Student: The target is a methyltransferase from Weizmannia acidilactici: MGWTTDLPKTLANIFGYLKPVGTFIFSWEHPFYSRIAYNGKQFIMKESYHDEEPLQKESWHGVPIVMHQRKISTFVNELIRHGFIIENMVEEFFGETDTNSNPNEWYVSQKAALVPPTIIFKASKPQ
The starting nanobody is: QVQLVESGGGLVQPGRSLRLSCAASGYILILIARAWYRQAPGKQRELVASITGSGSTNYADSVKGRFTISRDNGKNTVYLQMNSLKPEDTAVYYCNVPQLGYWGQGTQVTVSS

Computed backbone of the complex, before any changes:
């Protein structure tokens, strides 16, 4: 399923698949986390929060991939538009990040302490 | 409600292997982190292994190189392959969804000669 490429189609498919009162829980990279970078002195917003343009990234093999950056309201409104009941959202950081495996990015644990790395939605299909 | 059900525990001799499974039912979990904890009698529950939604893994030092966590998203199931078992691995093993605080009921693993 292409969660990253077509949110409306994905949600429509899940809604059709779920039984009445059926529930799903999904996580996504937090929209603030994805837009914040370290500039050598402080964490800054590197991109506008209003910008939802697809972001092209390269993989390990040089094949480009497309990542969609979305606002929290986009997730919420799409869930509502497709008839879901939003049961809960979680922005908390769970588990211990071991010391980051890239010593040149020591700031990663500090970033997660200030900005949640993920957002989780729990949603259900009504009766 | 989510039900996490562990299976695959048992009594084995030192040096043998077991594979634990944890099936999640009642919910569809997408890109959600999963973890295994264990609790020996009289001790605190401790993290054994975790796997993120993207597949990154983390292990307690006491099990590195012997245990492997994996997941099958199509079956909504996470596994713990436990090789080279030692008596100190004896515990009740619990699966858990750390981000939501969901816990299974546990499965007993006993390593004894």
């Amino acid at each position: 399923m292409g969660w990253t490429t077509d949110l409306p189609k994905t949600l429509a498919n899940i809604f059709g698949y779920l039984k009445p009162v059926g529930t799903f829980i999904f996580s996504w990279e937090h929209p603030f986390y994805s837009r914040i970078a370290y500039n050598g002195k402080q964490f800054i917003m590197k991109e506008s929060y209003h910008d939802e343009e697809p972001l092209q990234k390269e993989s390990w093999h040089g094949v480009p991939i497309v990542m969609h950056q979305r606002k929290i309201s986009t997730f919420v409104n799409e869930l509502i538009r497709h008839g879901f009941i939003i049961e809960n959202m979680v922005e908390e950081f769970f588990g211990e990040t071991d010391t980051n495996s890239n010593p040149n990015e020591w700031y990663v644990s500090q970033k997660a302490a200030l900005v949640p790395p993920t957002i989780i939605f729990k949603a259900s299909k009504p009766q | 409600q989510v039900q996490l059900v562990e299976s695959g525990g048992g009594l084995v001799q030192p040096g043998r292997s077991l594979r634990l499974s944890c099936a999640a039912s009642g919910y569809i979990l997408i890109l959600i982190a999963r973890a295994w904890y264990r609790q020996a009698p009289g001790k605190q529950r401790e993290l054994v292994a975790s796997i993120t939604g993207s597949g990154s893994t983390n292990y307690a030092d006491s099990v590195k190189g012997r245990f492997t966590i994996s997941r099958d998203n199509g079956k909504n199931t996470v596994y713990l392959q436990m090789n080279s078992l030692k008596p100190e691995d004896t515990a009740v093993y619990y699966c858990n969804v750390p981000q939501l605080g969901y816990w299974g009921q546990g499965t007993q693993v006993t390593v004894s000669s």
Where is the site?

Tutor: It spans target strands around Ile25 and Ile120, nearby helices, and loops bearing Phe94 and Trp106. Numbering runs sequentially along each chain, without an antibody scheme. All structures and outcomes here are computed, not measured.

Student: The starting nanobody is our running best. Does Ile28Ser + Leu29Phe + Ile32Val, in its CDR1, make a better binder?

Tutor: No, a poorer one is predicted. Both isoleucines give up hydrophobic bulk, but neither design docks reliably, so contacts offer no explanation.

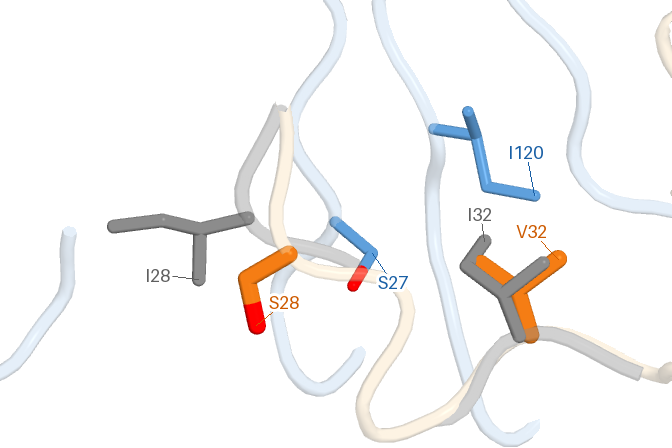
Ile28Ser and Ile32Val near target Ser27 and Ile120, with the old binder overlaid on the new pose, old side chains gray, new ones orange and target residues blue. Each close-up shows one of several predicted models, with close polar atoms joined by dashes; a bond that most other predictions lack is treated as absent in the text.

Student: Would Tyr27Gly + Leu29Asp + Leu100Tyr improve our hit?

Tutor: No, it is a predicted setback. CDR1 loses a ring and gains a charge, CDR3 gains a ring, and placement stays uncertain.

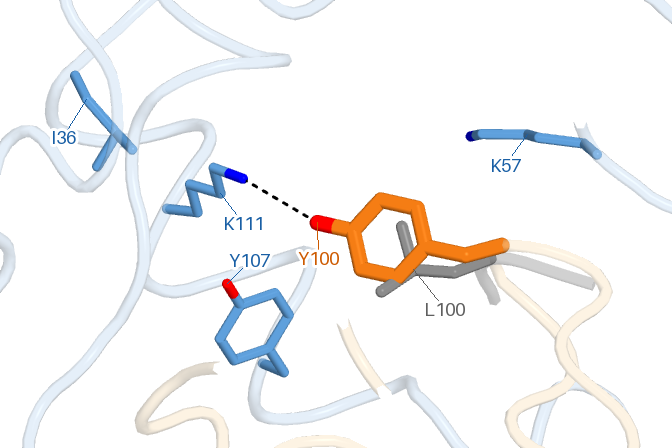
Leu100Tyr near target Ile36, Lys57 and Tyr107, with the old binder overlaid.

Student: Is complex formation favored by Ser54Gln + Ser56Gly + Gln99Phe?

Tutor: It is predicted to be about unchanged. Altering CDR2 and making CDR3 more aromatic leaves the docking unresolved.

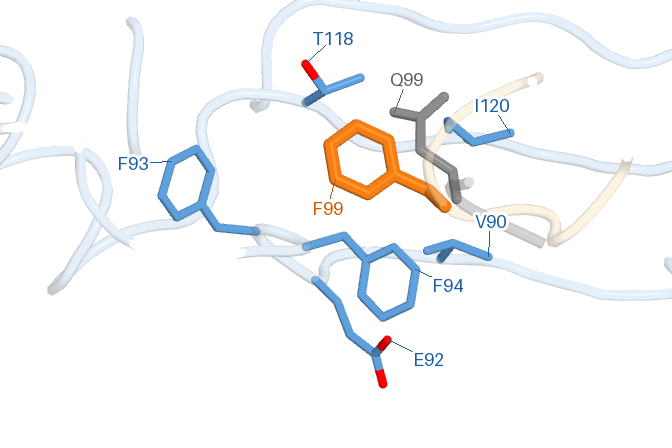
Gln99Phe near target Phe93, Phe94 and Ile120.

Student: Is Ser54Gln + Asn58Lys + Gln99Phe a better binder?

Tutor: No, it is modelled as on par. This version adds positive charge to CDR2, still without a dependable placement.

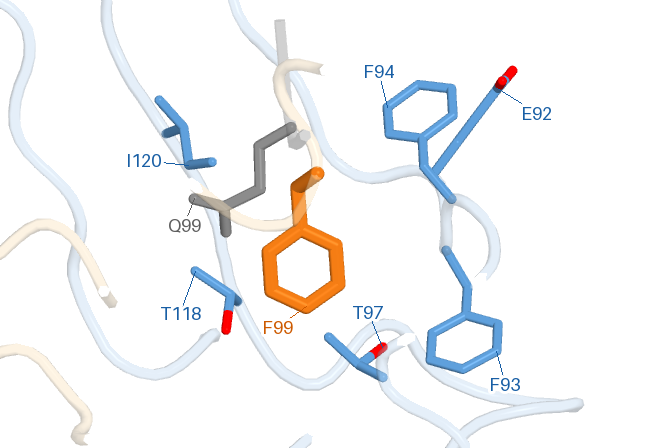
Gln99Phe near target Glu92, Phe94 and Thr118.

Student: Would Ile28Tyr + Asn58Lys + Gln99Gly be an improvement?

Tutor: No, a computed setback. Position 28 grows and 99 loses its side chain, but there are no trustworthy contacts to compare.

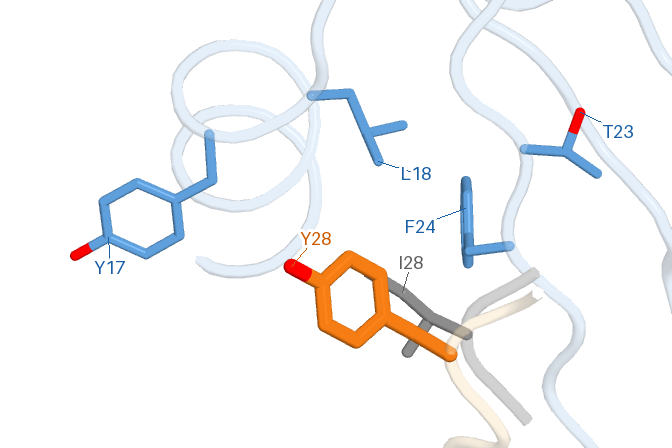
Ile28Tyr near target Tyr17, Leu18 and Phe24.

Student: Does Gly26Ser + Pro98Asp + Leu100Tyr favor the complex?

Tutor: The prediction disfavors it. CDR3 trades a rigid proline for an acid, and with docking still unsettled, the cause is unclear.

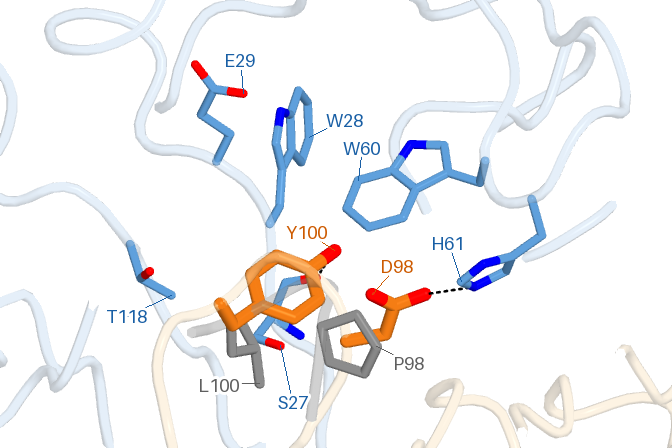
Leu100Tyr and Pro98Asp near target Trp28, Glu29 and Trp60, with the old binder overlaid.

Student: Does Thr52Phe + Ser54Gln + Ser56Gly, all in CDR2, bind better?

Tutor: Yes, it is predicted to, and all three edits carry forward. A credible pose emerges: Phe52 nestles among target Phe94, Trp106 and Tyr107, Gln54 rests against Trp106, and Gly56 makes no lasting contact. The latter two edits brought no gain alongside Gln99Phe, so I suspect the ring's fit in this aromatic cluster matters most.

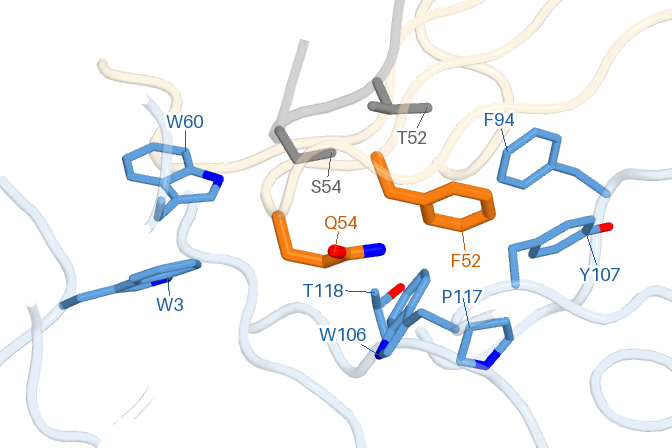
Thr52Phe and Ser54Gln near target Phe94, Trp106 and Tyr107.

Student: Would Ile28Pro + Leu31Phe + Gln99His improve on that running best?

Tutor: No, a large predicted setback, with no reliable docking. Ile28 lay against target Tyr17 and Phe24 and hydrogen-bonded to Ile25, backbone to backbone. Proline lacks a backbone NH and could disrupt that pairing. Leu31's contact with target Trp3 and Gln99's hydrogen bonds to Glu92 and Thr118 are also at stake.

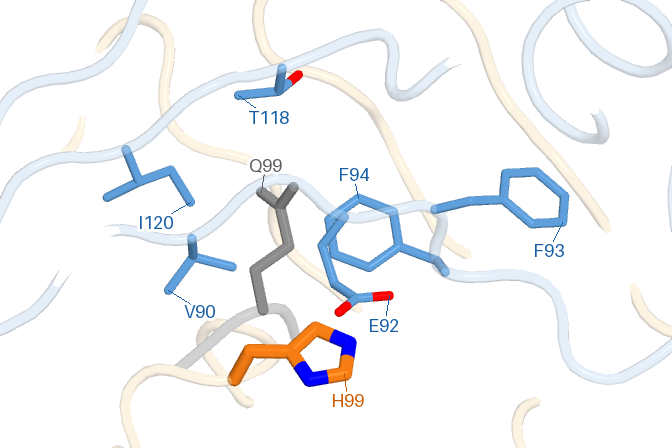
Gln99His near target Glu92, Phe94 and Thr118.

Student: Is the complex favored by Gly55Lys + Gln99Thr + Tyr102Lys?

Tutor: It is strongly disfavored in the prediction, and the pose becomes uncertain. Gly55 had no stable contact and Tyr102 only grazed target Ile25. Threonine may be too short to replace Gln99 against target Phe94 and Ile120, though either lysine could contribute.

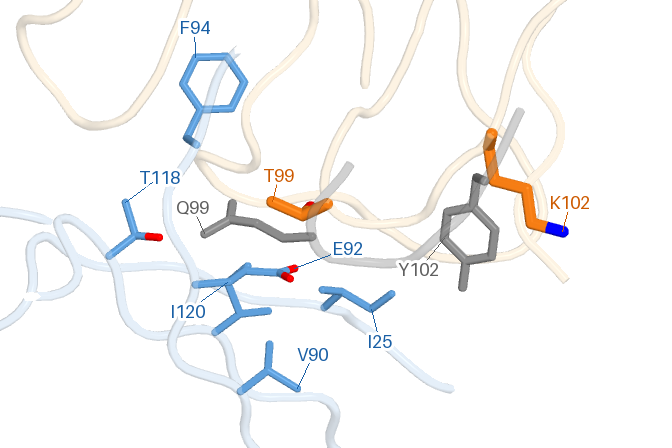
Gln99Thr and Tyr102Lys near target Ile25, Phe94 and Ile120.

Student: Is Leu31Phe + Ala33Pro + Gln99Phe the better binder?

Tutor: Yes, by prediction, and it becomes the running best. Phe99 gives up glutamine's hydrogen bonds but spreads across target Val90, Glu92, Phe93, Phe94, Thr118 and Ile120, a largely nonpolar patch suited to a ring. Position 31 moves from target Trp3 to Trp28, and 33 from Phe94 to Ile120, which binder Ile32 leaves. Framework Leu47 reaches target Phe94. Phe99 brought no gain in earlier combinations, so it may need Phe52 or its new companions.

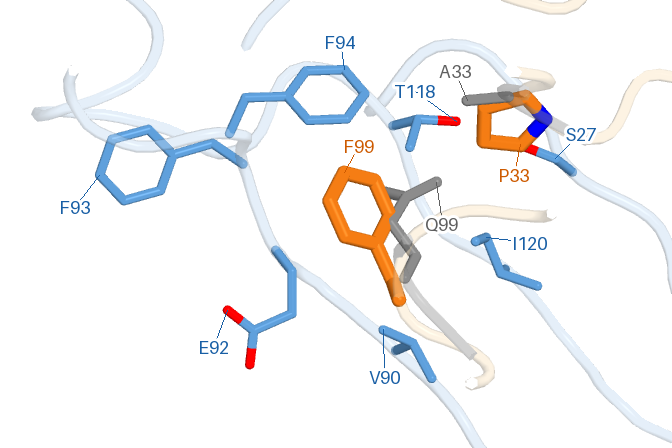
Gln99Phe and Ala33Pro near target Phe93, Phe94 and Ile120.

Student: Would swapping to Ile28Thr + Gln54Gly + Phe99His help?

Tutor: No, a major computed setback that leaves no convincing pose. Positions 28 and 99 turn more polar where they met target Phe24 and Phe94, plausibly weakening hydrophobic burial. Glycine also removes the side chain that touched target Glu29.

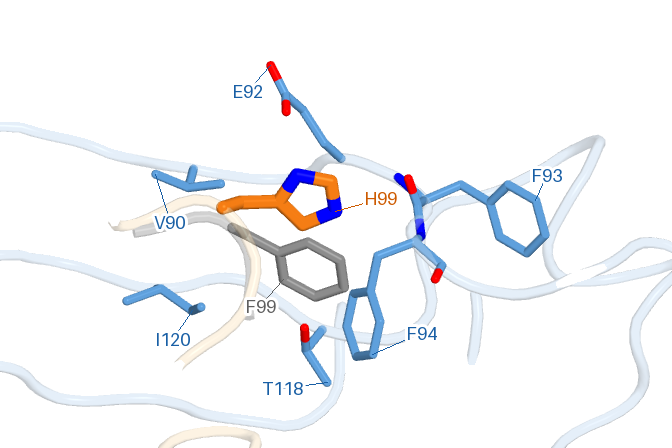
Phe99His near target Val90, Phe94 and Ile120.

Student: Does Pro33Leu + Asn58Gly + Leu100Tyr favor formation?

Tutor: It is predicted to be heavily disfavored. Position 33 shifts from target Ile120 to Phe94, and 58 loses Tyr107. Tyr100 keeps leucine's contacts with target Ile25 and Ile120, adding Lys122 and a hydrogen bond to Asn88. Extra contacts evidently don't guarantee a gain; perhaps losing proline's rigidity or the Tyr107 contact outweighs them.

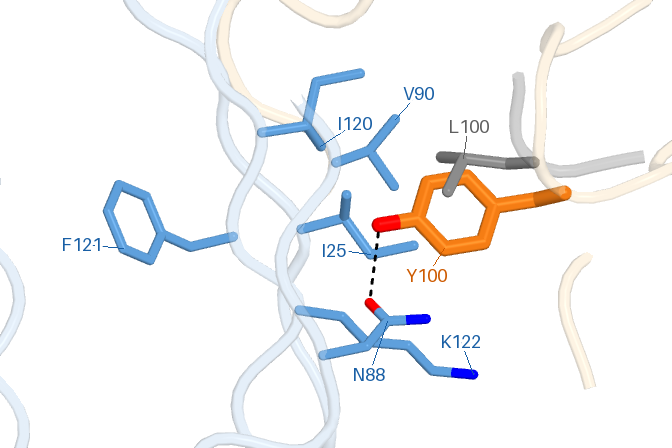
Leu100Tyr near target Ile25, Asn88, Ile120 and Lys122.

Student: Is Pro33Ala + Phe52Thr + Gln54Ser a better binder?

Tutor: No, a far poorer one is predicted, and it no longer docks dependably. These reversions remove proline from target Ile120, glutamine from Glu29 and the ring from the aromatic cluster. That fits Phe52 being an anchor, without isolating it.

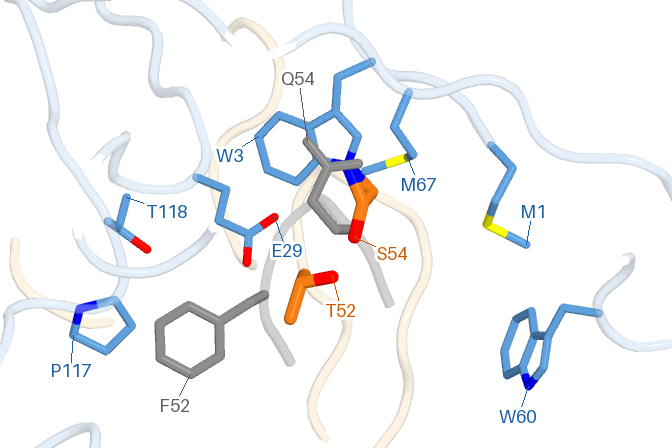
Phe52Thr and Gln54Ser near target Glu29, Pro117 and Thr118.

Student: Would Gln54Asn + Thr57Leu + Asn58Lys improve the hit?

Tutor: Yes, a predicted improvement, and all three are kept. Where glutamine simply touched target Glu29, the shorter Asn54 hydrogen-bonds to it and contacts Trp106. Lys58 retains target Tyr107 and adds Phe94, its long chain suiting aromatic faces. Leu57, like threonine before it, only skims the surface. Binder Ile30 and Phe31 also gain target Phe24 and Met1, respectively. The credit cannot be divided.

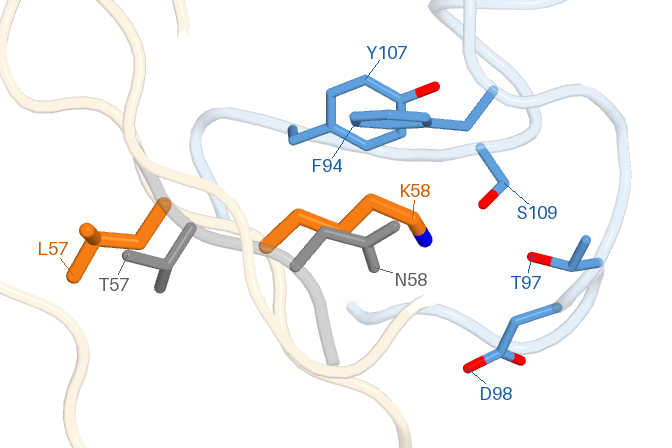
Asn58Lys and Thr57Leu near target Phe94, Asp98 and Tyr107.

Student: Is the complex favored by Tyr27Phe + Phe31Leu + Phe52Tyr?

Tutor: It is sharply disfavored in the model. Position 27 loses target Lys122, and 31 loses Met1 while gaining a backbone hydrogen bond to Ser27. Tyr52 keeps the same neighbors, but Asn54's bond to target Glu29 disappears. The added hydroxyl may disturb the cluster, though the contacts single out no cause.

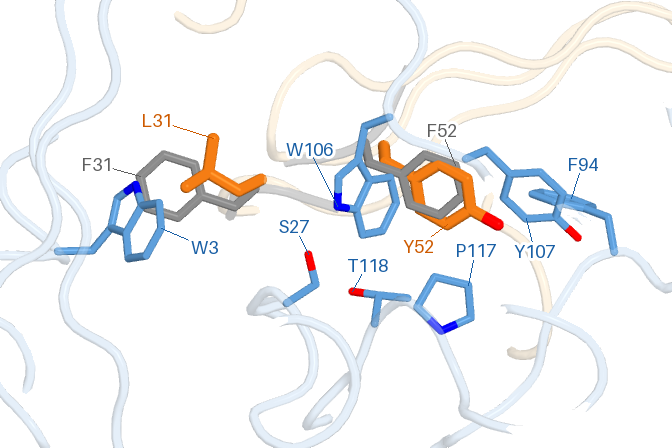
Phe52Tyr and Phe31Leu near target Trp3, Phe94, Trp106 and Tyr107.

Student: Does Asn54Ala + Gly56Ile + Phe99Lys bind better?

Tutor: No, it is predicted to bind far worse, with no settled placement. Alanine cannot make the side-chain hydrogen bond to target Glu29, isoleucine adds bulk beside Trp106, and lysine brings charge to the patch around Phe94. Each could hurt.

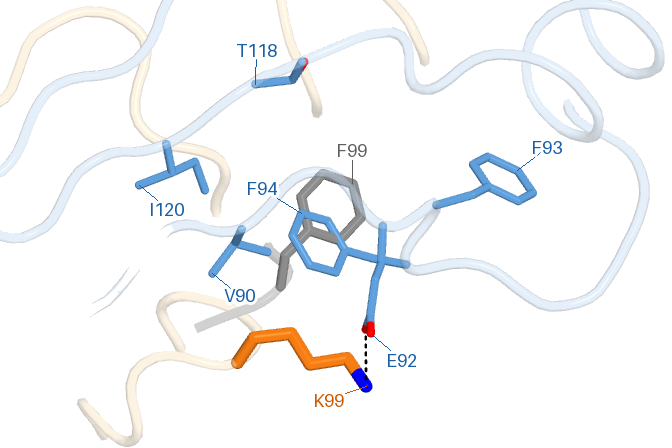
Phe99Lys near target Glu92, Phe94 and Ile120.

Student: Would Tyr27Gly + Phe99Tyr + Tyr102Phe be an improvement?

Tutor: No, a predicted setback. Gly27 loses target Ile25 and Lys122 and just brushes Thr23. Tyr99 hydrogen-bonds to target Phe93's backbone but leaves Thr118 and Ile120. Phe102 settles against target Ile25, and binder Lys64 forms a salt bridge with target Asp98, yet these gains apparently don't repay the lost packing.

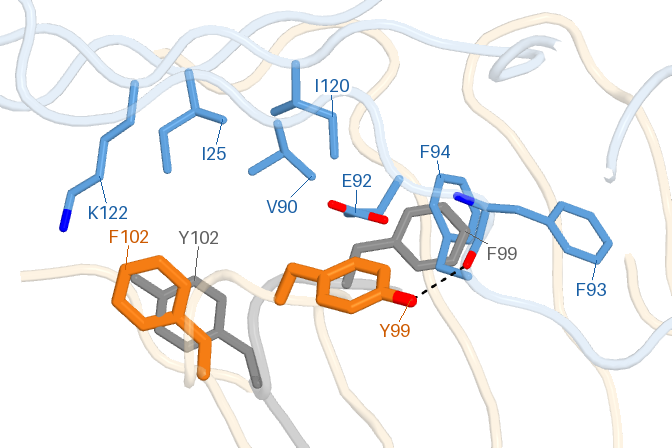
Phe99Tyr and Tyr102Phe near target Ile25, Phe93 and Ile120.

Student: Which design is best overall?

Tutor: The one carrying Leu31Phe + Ala33Pro + Thr52Phe + Ser54Asn + Ser56Gly + Thr57Leu + Asn58Lys + Gln99Phe. It is predicted to be far better than the start, with moderate confidence in its interface.
Its sequence is: QVQLVESGGGLVQPGRSLRLSCAASGYILIFIPRAWYRQAPGKQRELVASIFGNGGLKYADSVKGRFTISRDNGKNTVYLQMNSLKPEDTAVYYCNVPFLGYWGQGTQVTVSS

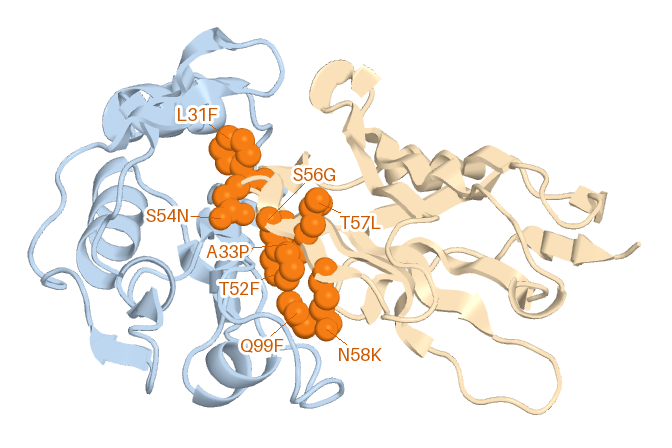
The final complex, with the target pale blue, the binder pale orange and side chains differing from the start as orange spheres.

Student: What does this target want from a binder?

Tutor: The predictions favor hydrophobic cover around target Phe94: binder Phe52 against Trp106 and Tyr107, and Phe99 against Phe93 and Ile120. They also favor a CDR1 that pairs with the target strand from Thr23 to Ser27 through the backbones of binder Ile28 and Ile30, whose nonpolar side chains meet target Phe24.

Supporting these, the binder offers Tyr27 and Leu100 to target Ile25, Phe31 to Met1 and Trp3, and a compact Pro33 to Ile120. Its Asn54 donates a hydrogen bond to target Glu29, and the long Lys58 lies along Tyr107.

Since edits came in groups, individual preferences remain inferences. The predictions argue against small or charged residues at binder position 99, replacing Ile28, shrinking positions 27 and 52, and adding hydroxyl-bearing rings at 52, 99 or 100.